# Fitting a minibinder to a GIY-YIG domain protein

The site posed a problem of mixed chemistry: a binder had to cover exposed aliphatic and aromatic side chains, mostly on helices, while accommodating the charged groups among them. The target was a GIY-YIG domain-containing protein from Amycolatopsis mediterranei, possibly just one domain of it, and the binder was an 89-residue miniprotein. All structures and binding effects here were predicted, not measured, and may be mistaken.

Target sequence: MFNSTRDAITELIGSKTGGQSRTVRTDMLDDIRGGVGVYVTESADGRTLYIGSVYRPNNPLGIRAHLREHLGRAENSGWAKITIFPMAGRVAERDVRQVEGIIAIWLVPAQGHAWPRVRRS

Starting binder: MSKEEIFKKLSKAAKDGDNEKIAELIEELKKVELSEKEKKAFEILLKLWEAVKDADPEDEENELLYFGLSVFLKQAQKKYGATLQDFAQ

Folding the sequences together gives this model.
Amino acid sequence: MFNSTRDAITELIGSKTGGQSRTVRTDMLDDIRGGVGVYVTESADGRTLYIGSVYRPNNPLGIRAHLREHLGRAENSGWAKITIFPMAGRVAERDVRQVEGIIAIWLVPAQGHAWPRVRRS
Amino acid sequence: MSKEEIFKKLSKAAKDGDNEKIAELIEELKKVELSEKEKKAFEILLKLWEAVKDADPEDEENELLYFGLSVFLKQAQKKYGATLQDFAQ
Repeated sequence: MFNSTRDAITELIGSKTGGQSRTVRTDMLDDIRGGVGVYVTESADGRTLYIGSVYRPNNPLGIRAHLREHLGRAENSGWAKITIFPMAGRVAERDVRQVEGIIAIWLVPAQGHAWPRVRRS
Repeated sequence: MSKEEIFKKLSKAAKDGDNEKIAELIEELKKVELSEKEKKAFEILLKLWEAVKDADPEDEENELLYFGLSVFLKQAQKKYGATLQDFAQ
């Protein structure tokens, strides 16, 4: 991910942040913490593939669990790197979904993106 | 009015929630000649505008949408047509 892209997403999230963003390889998820956030997946050559969000505010491993579930899907086999933007657990699900949607409009992921709907979890 | 000036004014109007000014400046931007990279950036701008144009700027629920538009426009202003095409890679 370009530094300018990371900076823009960090600015968008602002005070809703849950900590510093991290880029990890798809086989290096063990240390990922948090239950709320947005993420951007990339191919090995840096193409943006997918934009997603996680809203599991009562699960401190919810982001990791969500990503492991998605990595098990065949359509996601091209994911090589994931940049995770943690968000504070107090942030409303609507705001998490709006951040996801705005990033998806900005980045135009190759796997496409529908405007986010509030999930019931 | 130059492309750079239009984007600068758009960014301010987005921060202010001034939908009338945003609509005016988008129409001004349609009148200028755009490169292929700039046309891609303009498509992203129009998608963001579709999300906000019917939204009440006084409603806190819409604050993030307006802020997302202003952040995009600020990045476009810095590297007209270049920085936000890097998002699309």

In the starting model, the binder's third helix laid Ile44 and Leu48 against target Ile105. Its fourth helix crossed target Ala8, Leu12, Val99, Ile102 and Trp106, with salt bridges from binder Glu61 to target Arg94 and binder Lys74 to target Glu11. The binder's tail reached the target's N-terminus. Each variant was compared with the parent sequence, meaning the best design up to that point.

## 1. Binder positions 64, 72 and 74

With p.Leu64Glu, p.Phe72Ala and p.Lys74Phe, predicted affinity fell sharply. In the parent sequence, Leu64 lay against target Asp95, Gln98 and Val99, Phe72 covered target Trp106, and Lys74 paired with target Glu11. The variant could not be placed reliably. A carboxylate near Asp95, a missing ring and a lost salt bridge were all plausible, inseparable causes.

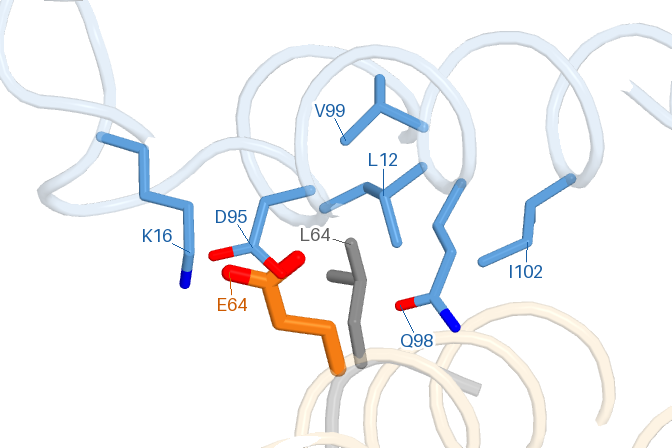
The p.Leu64Glu variant laid onto the earlier pose, with the old side chain gray, the new one orange, and target residues including Asp95, Gln98 and Val99 blue. The close-ups each come from a single predicted structure, whose polar contacts are dashed; the text follows the consensus of the predictions, so the two can differ.

## 2. Binder positions 64, 74 and 88

Combining p.Leu64Arg, p.Lys74Glu and p.Ala88Ile made predicted binding much weaker, again without a dependable pose. Arginine brought a charge to a position that had packed against target Val99, and Glu74 would have faced the like charge of target Glu11. Either might have mattered more than replacing Ala88, which only grazed target Leu107.

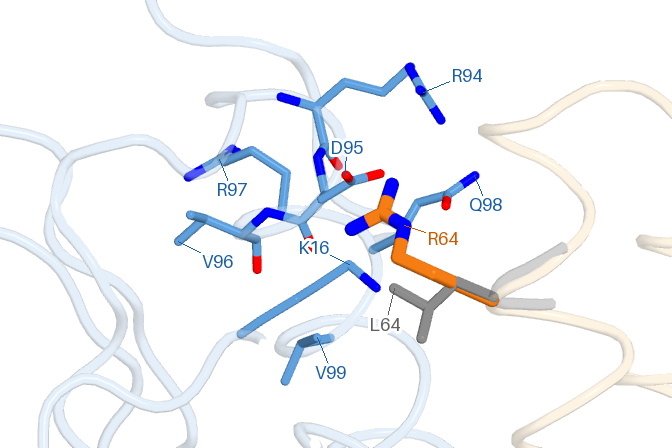
The p.Leu64Arg variant superposed on the earlier pose, near target Arg94, Asp95, Gln98 and Val99.

## 3. Binder position 71

The substitution p.Val71Ile was favored by the calculation. Valine, in the fourth helix, had touched target Ala8, Glu11 and Trp106; isoleucine kept these neighbors and also reached Leu12. Its extra carbon probably filled this largely nonpolar space better, even though binder Phe87 drew away from target Thr5 and Leu107. The variant became the parent sequence.

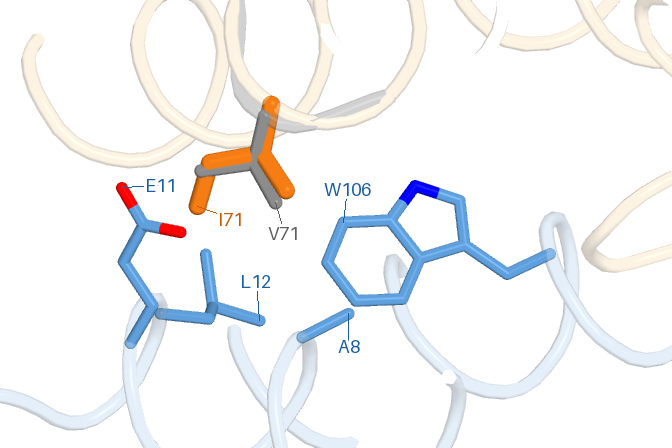
The p.Val71Ile substitution among target Ala8, Glu11, Leu12 and Trp106.

## 4. Binder positions 44, 71 and 75

A variant carrying p.Ile44Glu, p.Ile71Val and p.Gln75Leu was far inferior by the score. Ile44 had rested on target Ile105, Trp106 and Val108, whereas glutamate only brushed the last two, as might be expected of a charge on a greasy surface. Val71 gave up target Leu12, and binder Leu64 lost target Val99. New contacts, including Leu75 against target Ser4 and a salt bridge from binder Asp59 to target Arg119, evidently did not compensate.

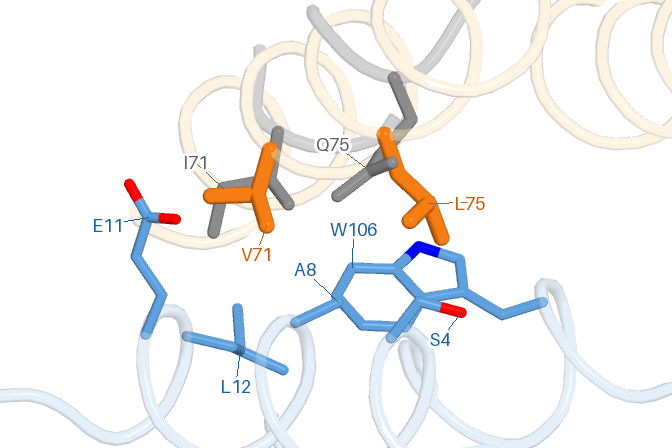
The p.Ile71Val and p.Gln75Leu substitutions with target Ser4, Ala8, Glu11, Leu12 and Trp106.

## 5. Binder position 44

On its own, p.Ile44Leu caused a large decrease in predicted affinity. No trustworthy pose remained to compare with isoleucine's packing on target Ile105, Trp106 and Val108. Since leucine is an isomer of isoleucine, this patch may have required the β-branched shape as well as hydrophobicity, though the contacts could not explain so large an effect.

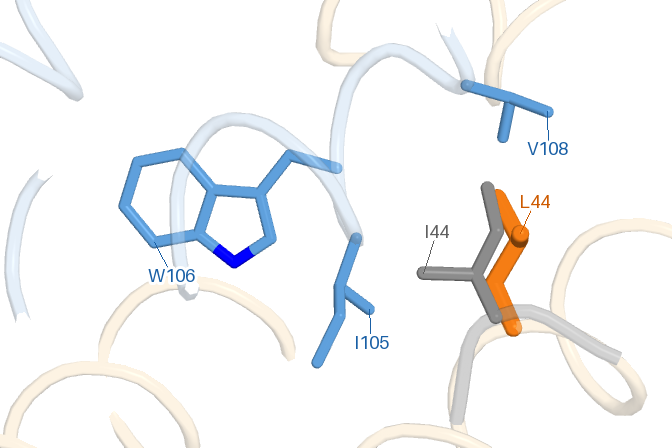
The p.Ile44Leu substitution beside target Ile105, Trp106 and Val108.

## 6. Binder positions 64, 65 and 86

Together, p.Leu64Arg, p.Leu65Phe and p.Asp86Asn were strongly disfavored by the calculation, and the binder's placement became uncertain. Leu64 had sat among target Leu12, Asp95, Gln98 and Val99, and Leu65 against target Ile102, Trp115 and Val118; Asp86 hardly met target Thr5. Charge at 64 was again suspect, but so was the added bulk at 65.

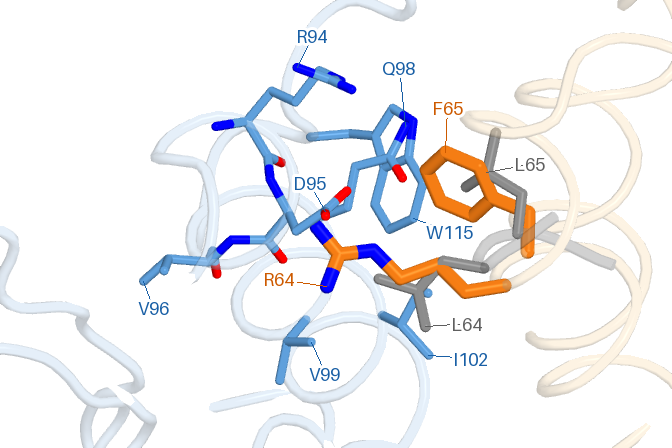
The variant with p.Leu64Arg and p.Leu65Phe laid onto the earlier pose, near target Asp95, Val99, Ile102 and Trp115.

## 7. Binder positions 67 and 84

Predicted affinity rose with p.Phe67His and p.Leu84Phe. Phe67 had simply leaned on target Glu11 and Leu12. Histidine retained the Leu12 contact and hydrogen-bonded to the Glu11 backbone, something a phenyl ring cannot do. That was the likelier source of the gain, since neither residue at 84 held a persistent target contact, but the substitutions were not tested apart. Binder Ile44 lost target Trp106, and binder Glu61 its backbone hydrogen bond to target Gln98. Both substitutions were carried forward.

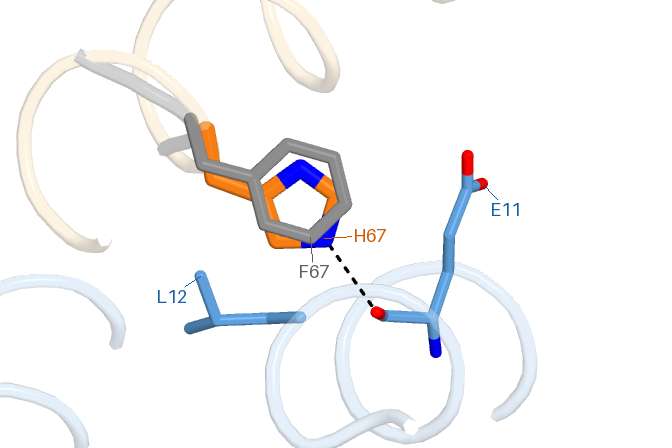
The p.Phe67His substitution next to target Glu11 and Leu12.

## 8. Binder position 87

After p.Phe87Gln, predicted binding was essentially unchanged. This tail residue exchanged packing on target Trp106 for contact with target Phe2 and a hydrogen bond to Ser4, apparently an even trade. The parent sequence was retained.

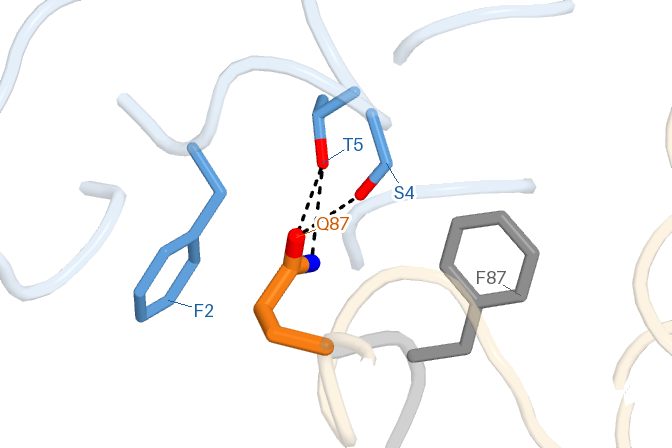
The p.Phe87Gln substitution near target Phe2, Ser4 and Thr5, with the old binder laid onto the new pose.

## 9. Binder positions 50, 72 and 82

Predicted binding was far weaker with p.Glu50Tyr, p.Phe72Leu and p.Ala82Leu. Positions 50 and 82 had no lasting target contact before or after. Leu72 scarcely reached target Trp106, which phenylalanine had covered, and that tryptophan also lost its packing with binder Leu48 and its hydrogen bond to the binder's Gly68 backbone. The ring at 72 may have organized this cluster, although effects of the other substitutions on the binder's fold could not be excluded.

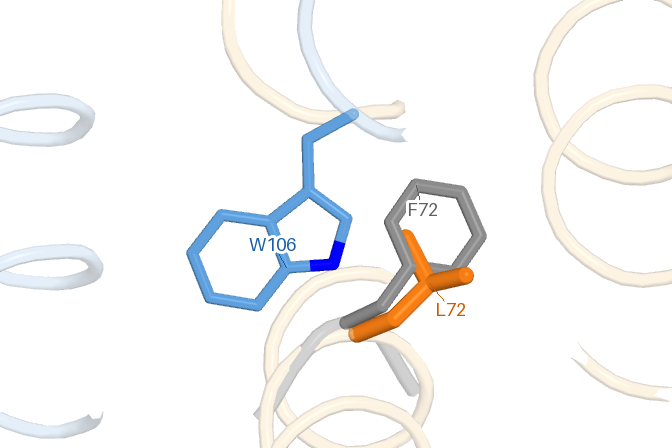
The p.Phe72Leu substitution beside target Trp106.

## 10. Binder position 87

The substitution p.Phe87Glu left predicted affinity about level and was not kept. Like glutamine, glutamate left target Trp106, touched target Phe2 and hydrogen-bonded to Ser4, while binder Phe84 settled against target Leu107. The tail seemed able to accept either an aromatic or a polar residue here.

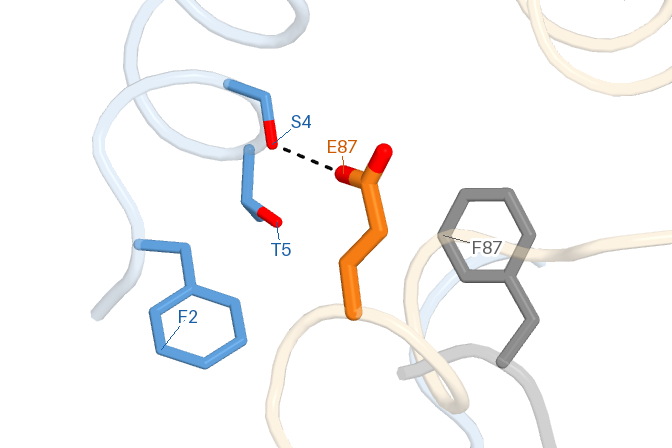
The p.Phe87Glu substitution near target Phe2, Ser4 and Thr5, with the old binder superposed on the new pose.

## 11. Binder positions 51, 67 and 87

The variant with p.Ala51Leu, p.His67Lys and p.Phe87Gln was superior by the score. Ala51 had made no sustained contact, but leucine extended from the third helix to target Ile105 and Trp115. Lys67 kept histidine's packing on target Leu12 and hydrogen-bonded to the backbones of both Glu11 and Leu12. These lie near a helix end, where exposed carbonyls suit an ammonium group.

Gln87 again traded target Trp106 for Ser4, and binder Leu65 lost target Ile102. Because p.Phe87Gln alone had been neutral, the gain probably came from 51, 67 or both. All three entered the parent sequence.

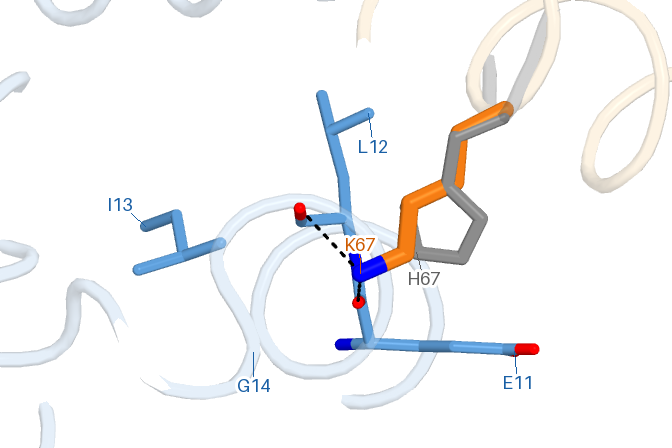
The p.His67Lys substitution alongside target Glu11, Leu12, Ile13 and Gly14.

## 12. Binder positions 20, 32 and 72

Introducing p.Glu20Lys, p.Val32Met and p.Phe72Tyr made no appreciable difference to predicted affinity, so the parent sequence stood. Positions 20 and 32 remained outside the interface. Tyrosine packed on target Trp106 as phenylalanine had, consistent with a preference for an aromatic ring at 72.

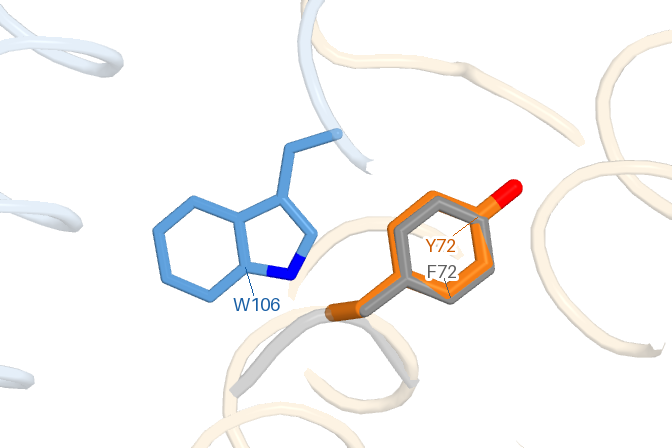
The p.Phe72Tyr substitution against target Trp106.

## 13. Binder positions 44, 65 and 84

Predicted affinity dropped steeply with p.Ile44Ala, p.Leu65Phe and p.Phe84Trp. Alanine lost target Val108 and barely reached Ile105, with which binder Lys47 also lost contact. Phe84 had by now been packing on target Ala8, Trp106 and Leu107; tryptophan kept only Trp106. Phe65 retained target Gln98 but exchanged Trp115 for Ile102, Pro116, Arg117 and Val118, while binder Leu64 left target Leu12. Truncating Ile44 was a likely contributor, given that position's sensitivity, though either larger ring could have shared the blame.

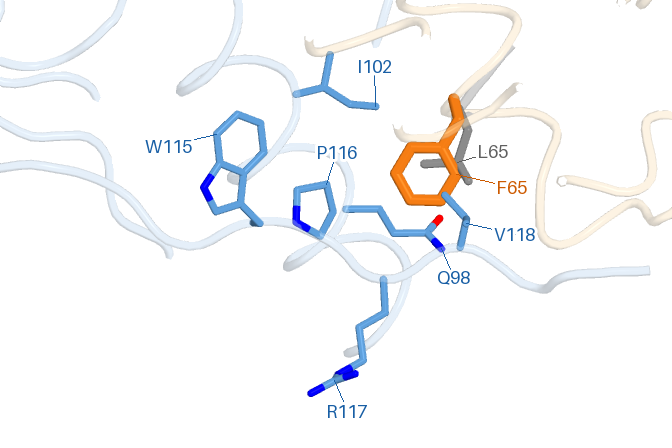
The p.Leu65Phe substitution among target Gln98, Ile102, Trp115, Pro116, Arg117 and Val118.

## 14. Binder position 60

The calculation was indifferent to p.Glu60Pro, which was not adopted. Neither residue engaged the target, and the only new contact was a distant one, between binder Ala88 and target Phe2. Proline was probably tolerated because position 60 lay near the start of the fourth helix, where its missing amide hydrogen would cost little.

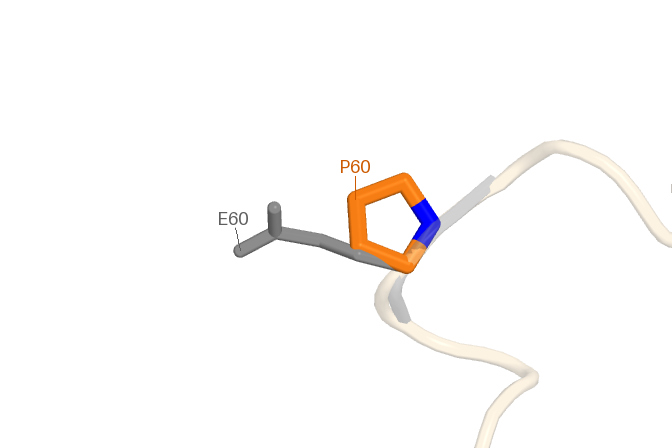
The p.Glu60Pro substitution, with no target residue close enough to be drawn.

## 15. Binder positions 61 and 84

With p.Glu61Arg and p.Phe84Asn, predicted binding stayed about the same. Arg61 still packed on target Arg94 but replaced the salt bridge with a close approach of like charges. Asn84 abandoned target Ala8, Trp106 and Leu107. The contacts did not explain why these losses cost so little; perhaps neither interaction had contributed much. The parent sequence remained.

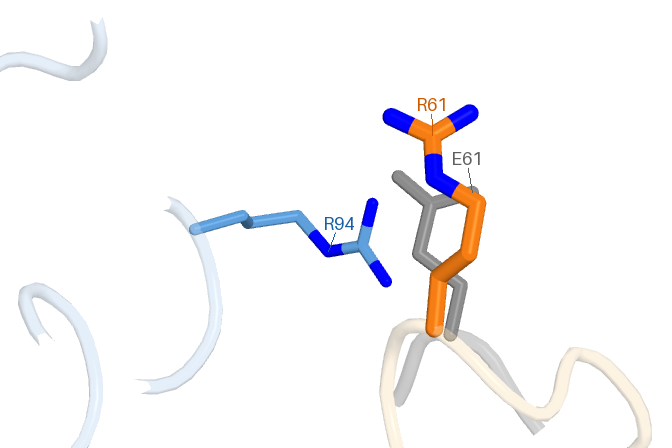
The p.Glu61Arg substitution next to target Arg94.

## 16. Binder positions 62, 65 and 89

The combination of p.Asn62His, p.Leu65Ile and p.Gln89Leu was comparable to the parent sequence by the score and did not replace it. Positions 62 and 89 lost only glancing contacts with target Arg94 and Phe2, respectively. Ile65 kept target Gln98 but not Trp115. Binder Leu48 and Leu64 slipped off target Trp106 and Leu12, respectively, while binder Glu61 regained its backbone hydrogen bond to Gln98, perhaps offsetting these losses.

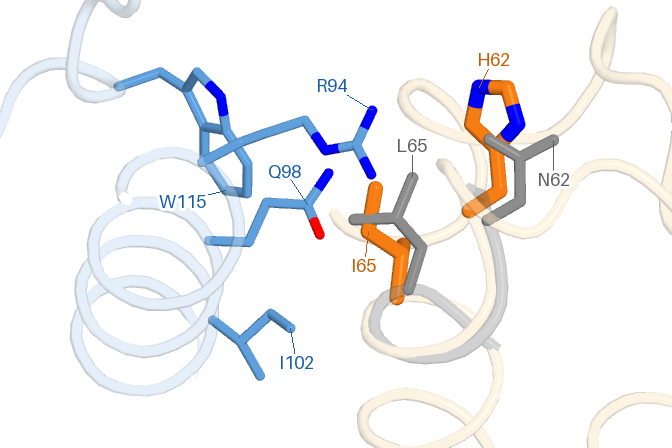
The p.Leu65Ile and p.Asn62His substitutions near target Arg94, Gln98, Ile102 and Trp115.

## 17. Binder positions 68, 88 and 89

Predicted affinity decreased with p.Gly68Ser, p.Ala88Val and p.Gln89Met. The backbone of Gly68 had hydrogen-bonded to target Trp106; serine instead pressed against target Ile102 and Trp106, and binder Leu51 lost target Trp115. Since positions 88 and 89 gave up only faint contact with target Phe2, the simplest inference was that a side chain at 68 hindered the helix's close approach.

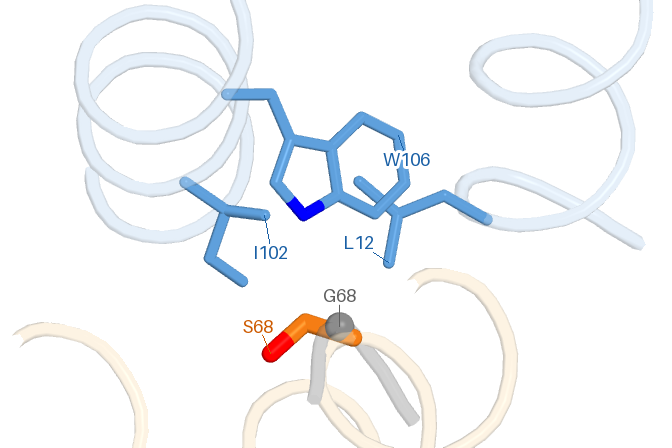
The p.Gly68Ser substitution among target Leu12, Ile102 and Trp106.

## The resulting design and what the predictions favored

Variant 11 was the best overall, with a confidently modelled interface and much stronger predicted binding than the starting design. It carried p.Ala51Leu, p.Phe67Lys, p.Val71Ile, p.Leu84Phe and p.Phe87Gln.

Final binder: MSKEEIFKKLSKAAKDGDNEKIAELIEELKKVELSEKEKKAFEILLKLWELVKDADPEDEENELLYKGLSIFLKQAQKKYGATFQDQAQ

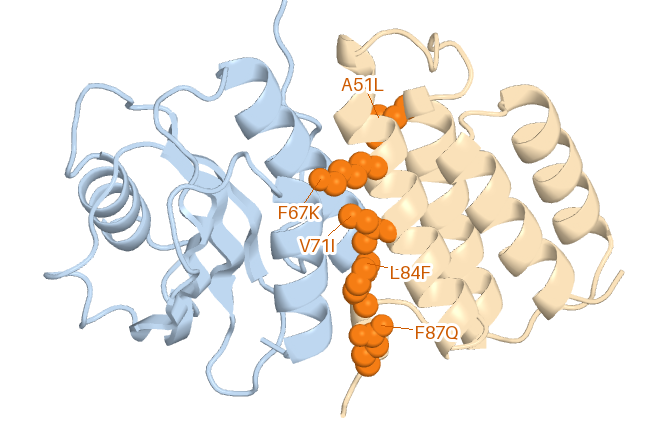
The whole final complex, with the target pale blue, the binder pale orange and side chains that differ from the start shown as orange spheres.

The predictions favored a closely fitted hydrophobic center around target Ile105 and Trp106. On the binder, that meant isoleucine at 44 and 71, leucine at 48, 51 and 64, an aromatic ring at 72, and glycine at 68 to let the backbone approach Trp106. Beside this center, they favored a hydrogen-bond donor at 67 for the backbone of target Glu11 and Leu12. Only the preferences at 44 and 71 rested on single substitutions; the rest were inferred from combinations or, for Leu48, from contacts alone.

Binder positions 60, 61, 84 and 87 were more permissive, and 65 accepted leucine or isoleucine. The changes to avoid, by these calculations, were replacing Ile44, even with leucine, and, less certainly, placing a charge at 64, phenylalanine at 65, a nonaromatic residue at 72 or a side chain at 68, or removing the Lys74 that paired with target Glu11.